Editing a minibinder against NifB

The target was the FeMo cofactor biosynthesis protein NifB from Phascolarctobacterium.

Target sequence: MSELETHPCFTAKCSDYARIHLPVAPKCNMQCNYCLRKYSCVNESRPGVVARVMVPEDAVDWYLQMKAKVPKLTVAGIAGPGDALANWPAVSRTLSMIREVDKDVFFCLSTNGLYLPKYAKEIAALGVDYVTVTVNAITSNTGAHIYSFINDEGKKYVGEEAAALLLERQIEGLQLLGEYGVKVKINTVAIPGVNIQEIPAIARRMALLGAKLQNILPMLPVEGTGFAHLAEPAAEEIMQLRNVCKQWMPQMQHCNRCRADAVGALGKTCALEASL

Starting binder: SMEEMVKKVAIVELPDGNFFLFHKETGDEAILDMSLSDDEAYSKLPDSIKPYFKEIKKYIHYNF

The two are predicted to dock like this:
């Protein structure tokens, strides 16, 4: 099968590809009020902290084993449980090692964007096909309610200052990725009573910065988090947000019922073209 | 735990929107059918994977 026939952007039906996420990114450089985080500072010297997640060599073995079992596996991604860019040595090594044994694989990364300007050039040099950036706020006041703190190069930020710093890095990062020709998808976590009314403005601003697709995710309440007391948004509310936001940016349909249809009709990065 | 799940269970999104699950240590395999209710989907999993069901669903929600 030719490389073009398996590439998500060149087939009219994205139903022919499978995707794995490789969990080599345990650490995060910030705390979101919807996320339960067990990992801590990168300065922890005890070997057990680092060894509690997959190392790059194991991730390569997992990729190869799964490719043998799933013939359509053509996309490898780095996402959680932490942030890909807070774990750059492990992430970049994993991608380099996979590329050495698979020249045709497509790469994607997920990040909150704090370190995106720092690594944008290296991301492009590694041949990463798209980056997902989580943007939950476009104003520092709203962001201050979502992010309890940000750790930027060892310095802790809180409140509106932290939210403003993160947004600045996300904007600069998107501009840099656009200059390097790396495609961007936006994840937005819909948090009732906190950011719902701001989501259309997020979609508009990110589209102006060149983002290609938005995935609006309902927040799932988790015990022990700052948002444990909030309810999951209604499916109807999420659908209405997607309807409004599609004015500026194509919207992903990522519900359980829609996945089977999306494989045949919408696909991941080909969603607009697959909805013929 | 999420940490234990991510080290032991490979999660592969399939073209039909369901997920192939593979337990690295036991070799157990399953298809997680996303059209099923949580109770029904859970009941069909191998015993080695069942303890991680909630972690797997949350991981898929935020990462895929």
């Amino acid at each position: 099968m030719s490389e073009l026939e398996t590439h998500p952007c060149f087939t009219a039906k994205c139903s022919d590809y499978a995707r794995i996420h490789l969990p080599v990114a345990p650490k995060c450089n910030m705390q979101c009020n919807y996320c339960l985080r067990k990992y801590s500072c990168v300065n922890e010297s005890r070997p057990g902290v680092v060894a509690r997640v997959m190392v790059p060599e194991d991730a390569v073995d997992w990729y190869l084993q799964m490719k043998a079992k799933v013939p359509k596996l053509t996309v490898a991604g780095i996402a959680g449980p932490g942030d890909a860019l807070a774990n750059w040595p492990a992430v970049s090594r994993t991608l380099s090692m996979i590329r050495e044994v698979d020249k045709d694989v497509f790469f994607c990364l997920s990040t909150n964007g704090l370190y995106l300007p720092k690594y944008a050039k290296e991301i492009a040099a590694l041949g990463v096909d798209y980056v997902t950036v989580t943007v939950n706020a476009i104003t520092s006041n709203t962001g201050a309610h979502i992010y309890s703190f940000i750790n930027d190069e060892g310095k802790k930020y809180v409140g509106e200052e932290a939210a403003a710093l993160l947004l600045e890095r996300q904007i600069e990062g998107l501009q840099l990725l656009g200059e390097y020709g790396v495609k961007v998808k936006i994840n937005t976590v819909a948090i009732p009573g906190v950011n719902i009314q701001e989501i259309p403005a997020i979609a508009r601003r990110m589209a102006l910065l060149g983002a290609k697709l938005q995935n609006i995710l309902p927040m799932l309440p988790v015990e022990g988090t700052g948002f444990a007391h909030l309810a999951e948004p209604a499916a109807e509310e999420i659908m209405q947000l997607r309807n409004v936001c599609k004015q500026w940016m194509p919207q992903m349909q990522h519900c359980n019922r829609c996945r089977a249809d999306a494989v045949g009709a919408l696909g991941k990065t080909c969603a607009l073209e697959a909805s013929l | 735990s999420m940490e234990e799940m991510v080290k032991k269970v490979a999660i592969v999104e399939l073209p039909d929107g369901n997920f192939f699950l593979f337990h690295k240590e036991t070799g157990d395999e399953a298809i997680l059918d996303m059209s099923l209710s949580d109770d029904e989907a859970y009941s069909k999993l191998p015993d080695s994977i069942k303890p991680y069901f909630k972690e797997i669903k949350k991981y898929i929600h935020y990462n895929f």

All structures and binding outcomes here were predicted by computation, and none was measured.

The first mutant carried Lys7Gln, Glu13Gln and Tyr59Phe, and it scored above the starting design. In the binder's first helix, Lys7 had rested against target Val53, whereas Gln7 lay against Arg52 and hydrogen-bonded to its backbone. In the first strand, Gln13 kept the backbone pairing with target Arg19 but traded salt bridges to Arg19 and Arg259 for a hydrogen bond to Arg19. Phe59, in the third helix, met target His21 as the tyrosine had. No single edit could be credited, and all three went forward in the new reference.

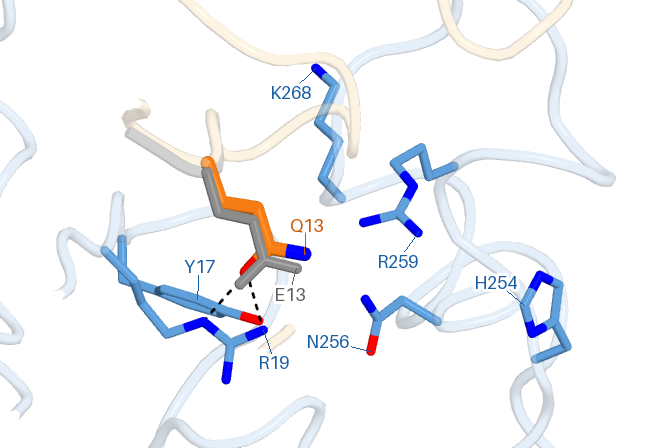
Glu13Gln near target Arg19 and Arg259, with the old side chain gray, the new one orange and target residues blue. Only one of the repeated predictions is pictured each time, with dashes for its possible hydrogen bonds; the description keeps to bonds found in a majority of the models.

With Val6Pro and Phe59Tyr, predicted affinity fell sharply. The model could not place this binder with confidence, leaving no new contacts to inspect. Val6 had sat against target Pro23, and proline, lacking an amide hydrogen, probably disrupted the first helix. The tyrosine merely restored a starting residue and was the weaker suspect.

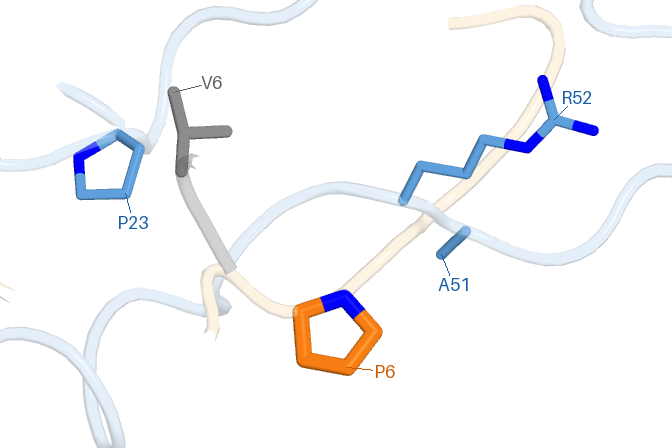
Val6Pro laid onto the reference pose, near target Pro23, Ala51 and Arg52.

The mutant combining Val12Ile and Gln13Glu scored below the reference. Ile12 reached the same hydrophobic target residues as valine, Ile20, Met66 and Val70, and Glu13 regained the salt bridge to target Arg19. The binder shifted, however, and contacts with target Ser15, Gln65 and Arg259 were lost. The extra bulk may have displaced the strand, or glutamine may have suited position 13 better; the restored charge pair was not enough to compensate.

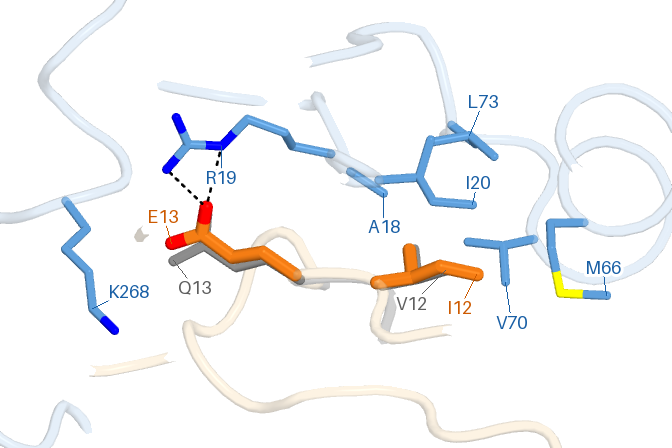
Val12Ile and Gln13Glu with target Arg19, Ile20, Met66 and Val70.

Val9Ile, Ile11Thr and Ser37Asp made the design far less likely to bind, by the model, and no reliable pose emerged. In the reference, loop residue Val9 had only grazed target Trp62, Ile11 had lightly met target Arg19, Ile20 and His21, and Ser37 had no lasting partner. Such sparse contacts did not explain the loss, though a polar residue at position 11 might have unsettled the binder's own fold.

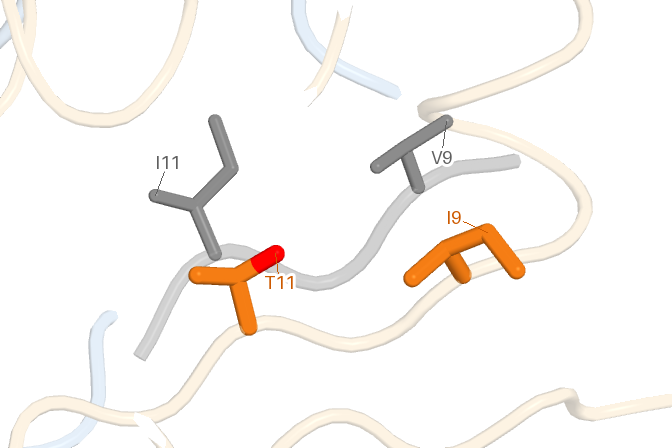
The binder's Ile11Thr and Val9Ile edits, with no target residue near enough to be drawn.

Next came Pro15Ile, Phe19Ile and Phe59Pro, and the modelled interface deteriorated badly, with no dependable placement. Each edit replaced a contact residue: loop residue Pro15 had nestled among target Ser15, Tyr17, Ala18 and Lys72, Phe19 in the second strand had met target Arg259, and Phe59 had covered target His21. Removing a proline could have loosened the loop, and adding one could have broken the third helix.

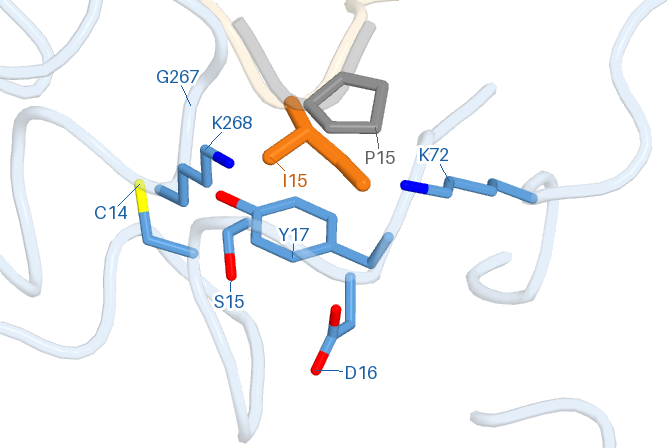
Pro15Ile overlaid on the reference pose, beside target Ser15, Asp16, Tyr17 and Lys72.

The Gln7Trp and Gly17Trp mutant scored far below the reference. Both rings found partners, Trp7 spreading over target Arg52, Val53 and Met54, and Trp17, in the second strand, over target Asn256, Arg257 and Arg259. But the glutamine's hydrogen bond was gone, binder Pro15 lost target Ser15 and Lys72, and binder Phe22 lost target Gln65. The added bulk seemed to come at the expense of fit elsewhere.

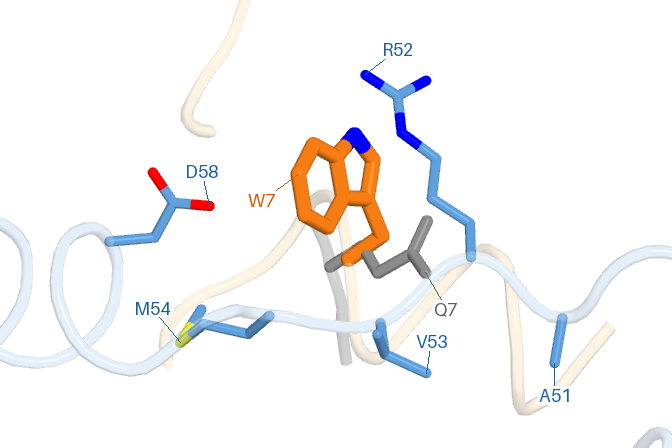
Gln7Trp beside target Arg52, Val53 and Met54.

Ala10Phe, Asp16Trp and Gly17Trp together sent predicted affinity steeply down, and the binder's position became uncertain. Ala10, in the first strand, had tucked its methyl against target Trp62 and Met66, where a phenyl ring may not have fitted. Asp16 and Gly17 had only brushed the target near Arg259. Gly17Trp had now figured in two large losses, though never alone.

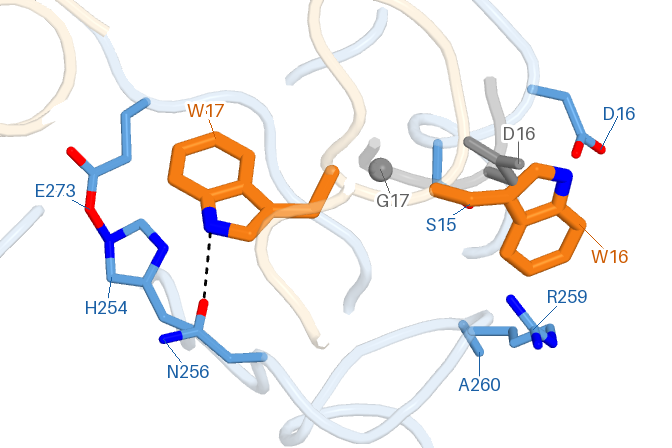
Asp16Trp and Gly17Trp with target His254, Asn256 and Arg259.

With Gln13Val and Pro15Phe, the model again judged binding much less likely and offered no trustworthy complex. Valine could in principle have kept the backbone pairing with target Arg19, but not glutamine's side-chain hydrogen bond. Phenylalanine put a large ring where a compact proline had fitted. Both replacements of Pro15 had accompanied large losses, suggesting that the loop's shape mattered.

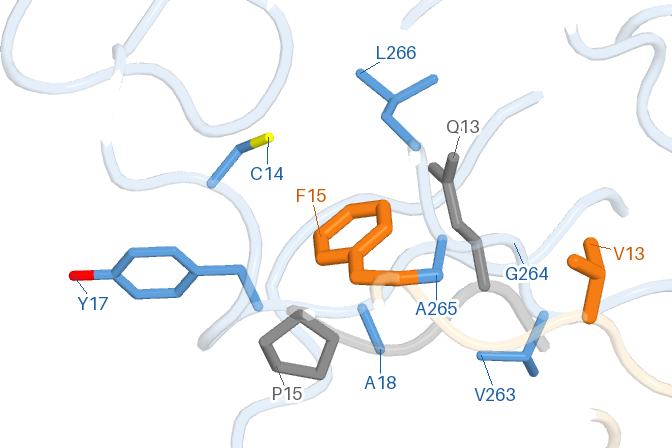
Pro15Phe and Gln13Val near target Tyr17, Ala18 and Val263.

The modelled interface deteriorated with Gln7Arg, Asp16Asn and Phe19Asp. Arg7 leaned on target Val53, like the original lysine, without glutamine's hydrogen bond to the backbone. Asn16 made no persistent contact. Asp19 gave up the ring's packing against target Arg259 and formed no salt bridge in return, so an opposite charge did not guarantee a pairing.

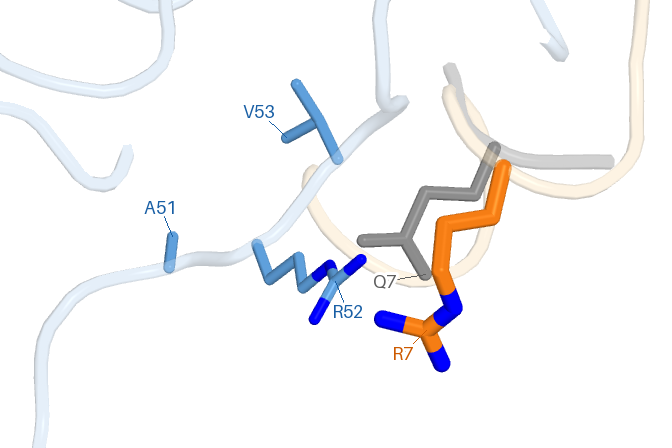
Gln7Arg alongside target Ala51, Arg52 and Val53.

A mutant bearing Lys8Gln and Asn18Leu scored far below the reference and could not be placed reliably. Lys8, in the first helix, had no steady partner, and Asn18, in the second strand, had only skimmed target Arg259. The contacts offered no explanation, although an effect on the binder's own conformation was possible.

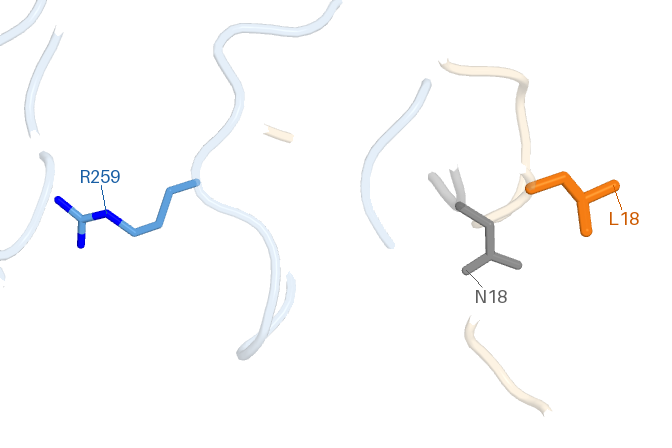
Asn18Leu and target Arg259.

With Val9Ile and Lys58Ile, predicted affinity rose. Lys58, in the third helix, had hardly reached target Leu220 and Val222, whereas Ile58 settled against Val222, a plausible match of two branched hydrophobic side chains. Ile9 still only grazed target Trp62. Meanwhile binder Gln7 moved its hydrogen bond from the backbone of target Arg52 to that of Met54 and gained packing against Val53 and Met54. Either edit could have contributed, and both entered the reference. Val9Ile was therefore unlikely to have caused the earlier loss by itself.

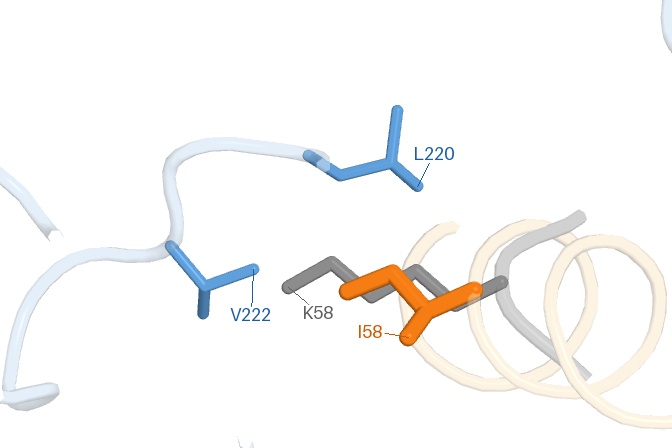
Lys58Ile beside target Leu220 and Val222.

Ile11Val with Phe59Tyr left predicted affinity essentially unchanged. Val11 kept the same glancing contacts, Tyr59 sat more loosely against target His21, and binder Asn63 gained a hydrogen bond to the backbone of target Gly80. Neither edit was kept, but the tolerance of tyrosine here strengthened the suspicion that Val6Pro had been behind the second mutant's loss.

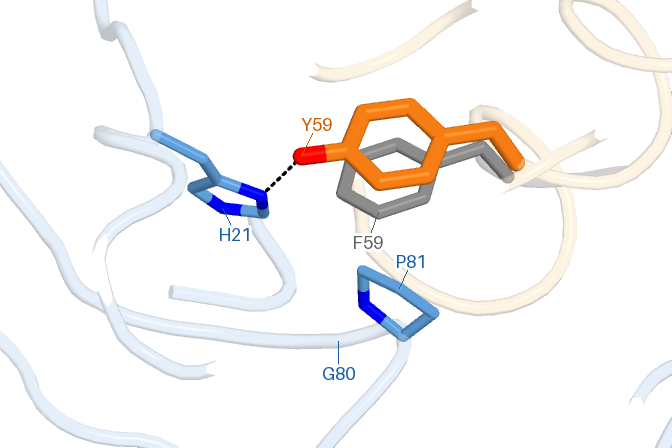
Phe59Tyr with target His21, Gly80 and Pro81.

Leu36Glu and His61Tyr gave a design less likely to bind, by the model. Tyr61, in the third helix, preserved histidine's hydrogen bond to the backbone of target Pro218 and its packing with Pro218 and Leu220, and also reached Ala262. Its binder neighbour Tyr62, however, lost target Val189. The larger ring may have nudged the helix, or the charge at loop position 36, which had no steady target contact, may have disturbed the fold.

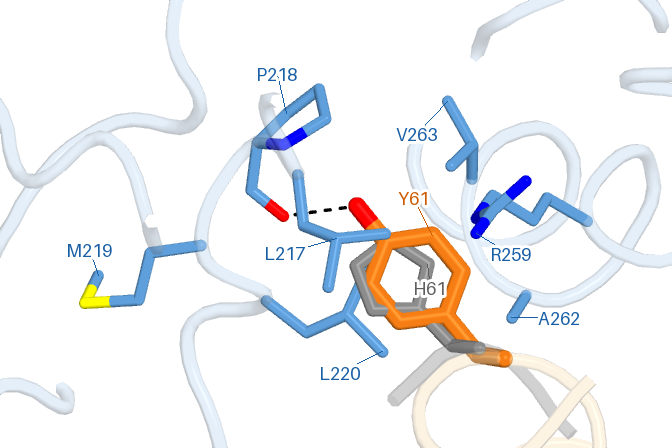
His61Tyr among target Pro218, Leu220 and Ala262.

The modelled interface improved with Phe20Tyr and Lys24Pro. Tyr20, in the second strand, lay against target Met66, Lys69 and Val70 as before, and Pro24 retained the contact with target Trp62. Elsewhere, binder Met2 reached target Pro81 and binder Asn63 hydrogen-bonded to the backbone of target Gly80, while binder Glu29 lost its salt bridge to target Lys69. The unchanged local contacts did not explain the gain, though proline may have stiffened its loop. Both edits joined the reference.

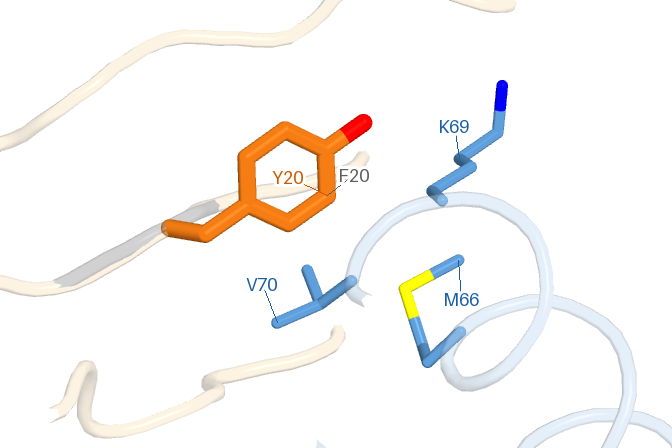
Phe20Tyr next to target Met66, Lys69 and Val70.

Ala10Leu with Phe22Gln lowered predicted affinity. Leu10 kept target Trp62 and reached Pro23 and Met54, but left Met66. Gln22, in the second strand, only brushed target Trp62, whereas the phenyl ring had covered Met66 and Lys69. The binder moved, and its first helix exchanged contacts with target Pro23, Leu36 and Pro81 for new ones. Crowding at position 10 would fit the earlier phenylalanine result, but the lost ring at 22 could equally have been responsible.

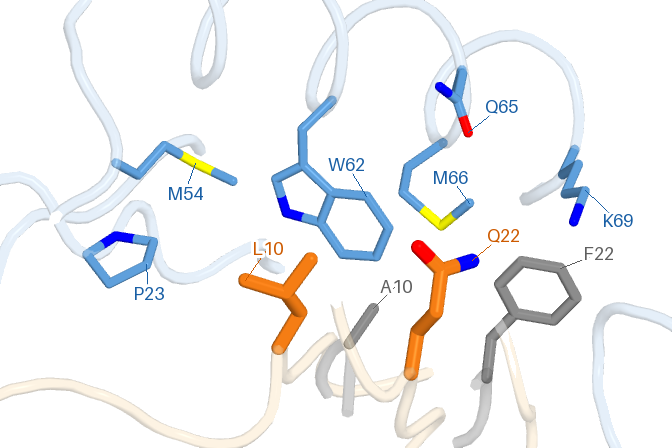
Ala10Leu and Phe22Gln with target Pro23, Met54, Trp62, Met66 and Lys69.

The Val12Gln and Tyr62Ile mutant scored far below the reference, and the model settled on no convincing arrangement. Glutamine put a polar amide where Val12 had met target Ile20, Met66 and Val70. Isoleucine replaced a third-helix tyrosine that had spanned target Tyr34, Val189 and Leu220 and hydrogen-bonded to the Leu220 backbone. Either change might have been enough.

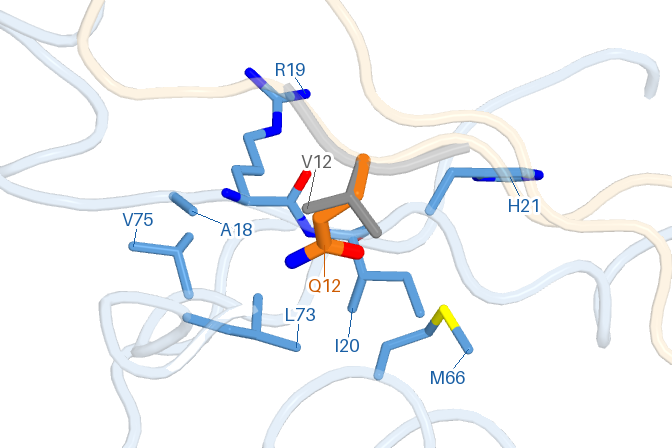
Val12Gln superimposed on the reference pose, near target Ile20, Met66 and Leu73.

The best design overall carried Lys7Gln, Val9Ile, Glu13Gln, Phe20Tyr, Lys24Pro, Lys58Ile and Tyr59Phe. It scored far above the start, with a confidently predicted interface.

Final binder: SMEEMVQKIAIVQLPDGNFYLFHPETGDEAILDMSLSDDEAYSKLPDSIKPYFKEIKIFIHYNF

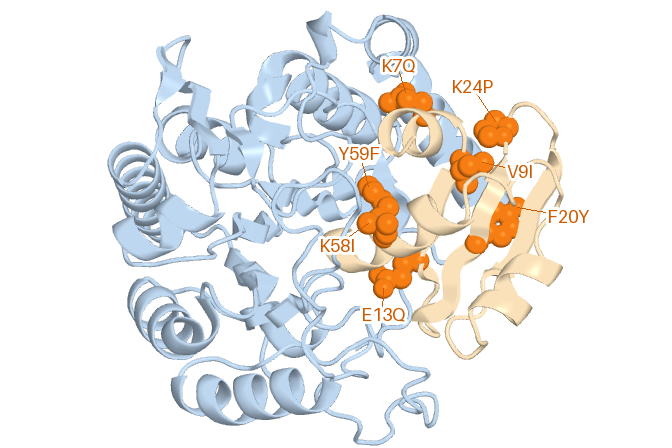
The whole final complex, with the target pale blue, the binder pale orange and side chains that differ from the start as orange spheres.

The predictions favored a binder whose first strand paired, through the backbone of residues 11 and 13, with target His21 and Arg19. Beside that pairing, the target surface formed by Ile20, Trp62, Met66, Lys69 and Val70 was best matched by small hydrophobic residues at binder positions 10 and 12 and aromatic rings at 20 and 22, with prolines in the loops at 15 and 24. In the first helix, the favored residues were valine at 6 against target Pro23 and glutamine at 7, hydrogen-bonding to the target backbone. In the third, they were a branched hydrophobic residue at 58 against target Val222, an aromatic at 59 against target His21, and histidine and tyrosine at 61 and 62, bonding to the backbone of target Pro218 and Leu220.

The predictions disfavored prolines within the helices, extra bulk at positions 7, 10, 12, 15 and 17, and polar replacements for the hydrophobic residues at 12, 19 and 22. Salt bridges appeared to matter less than close fit and backbone hydrogen bonds, and residues with little target contact were not necessarily safe to change. Because every mutant combined edits, each of these preferences remained an inference.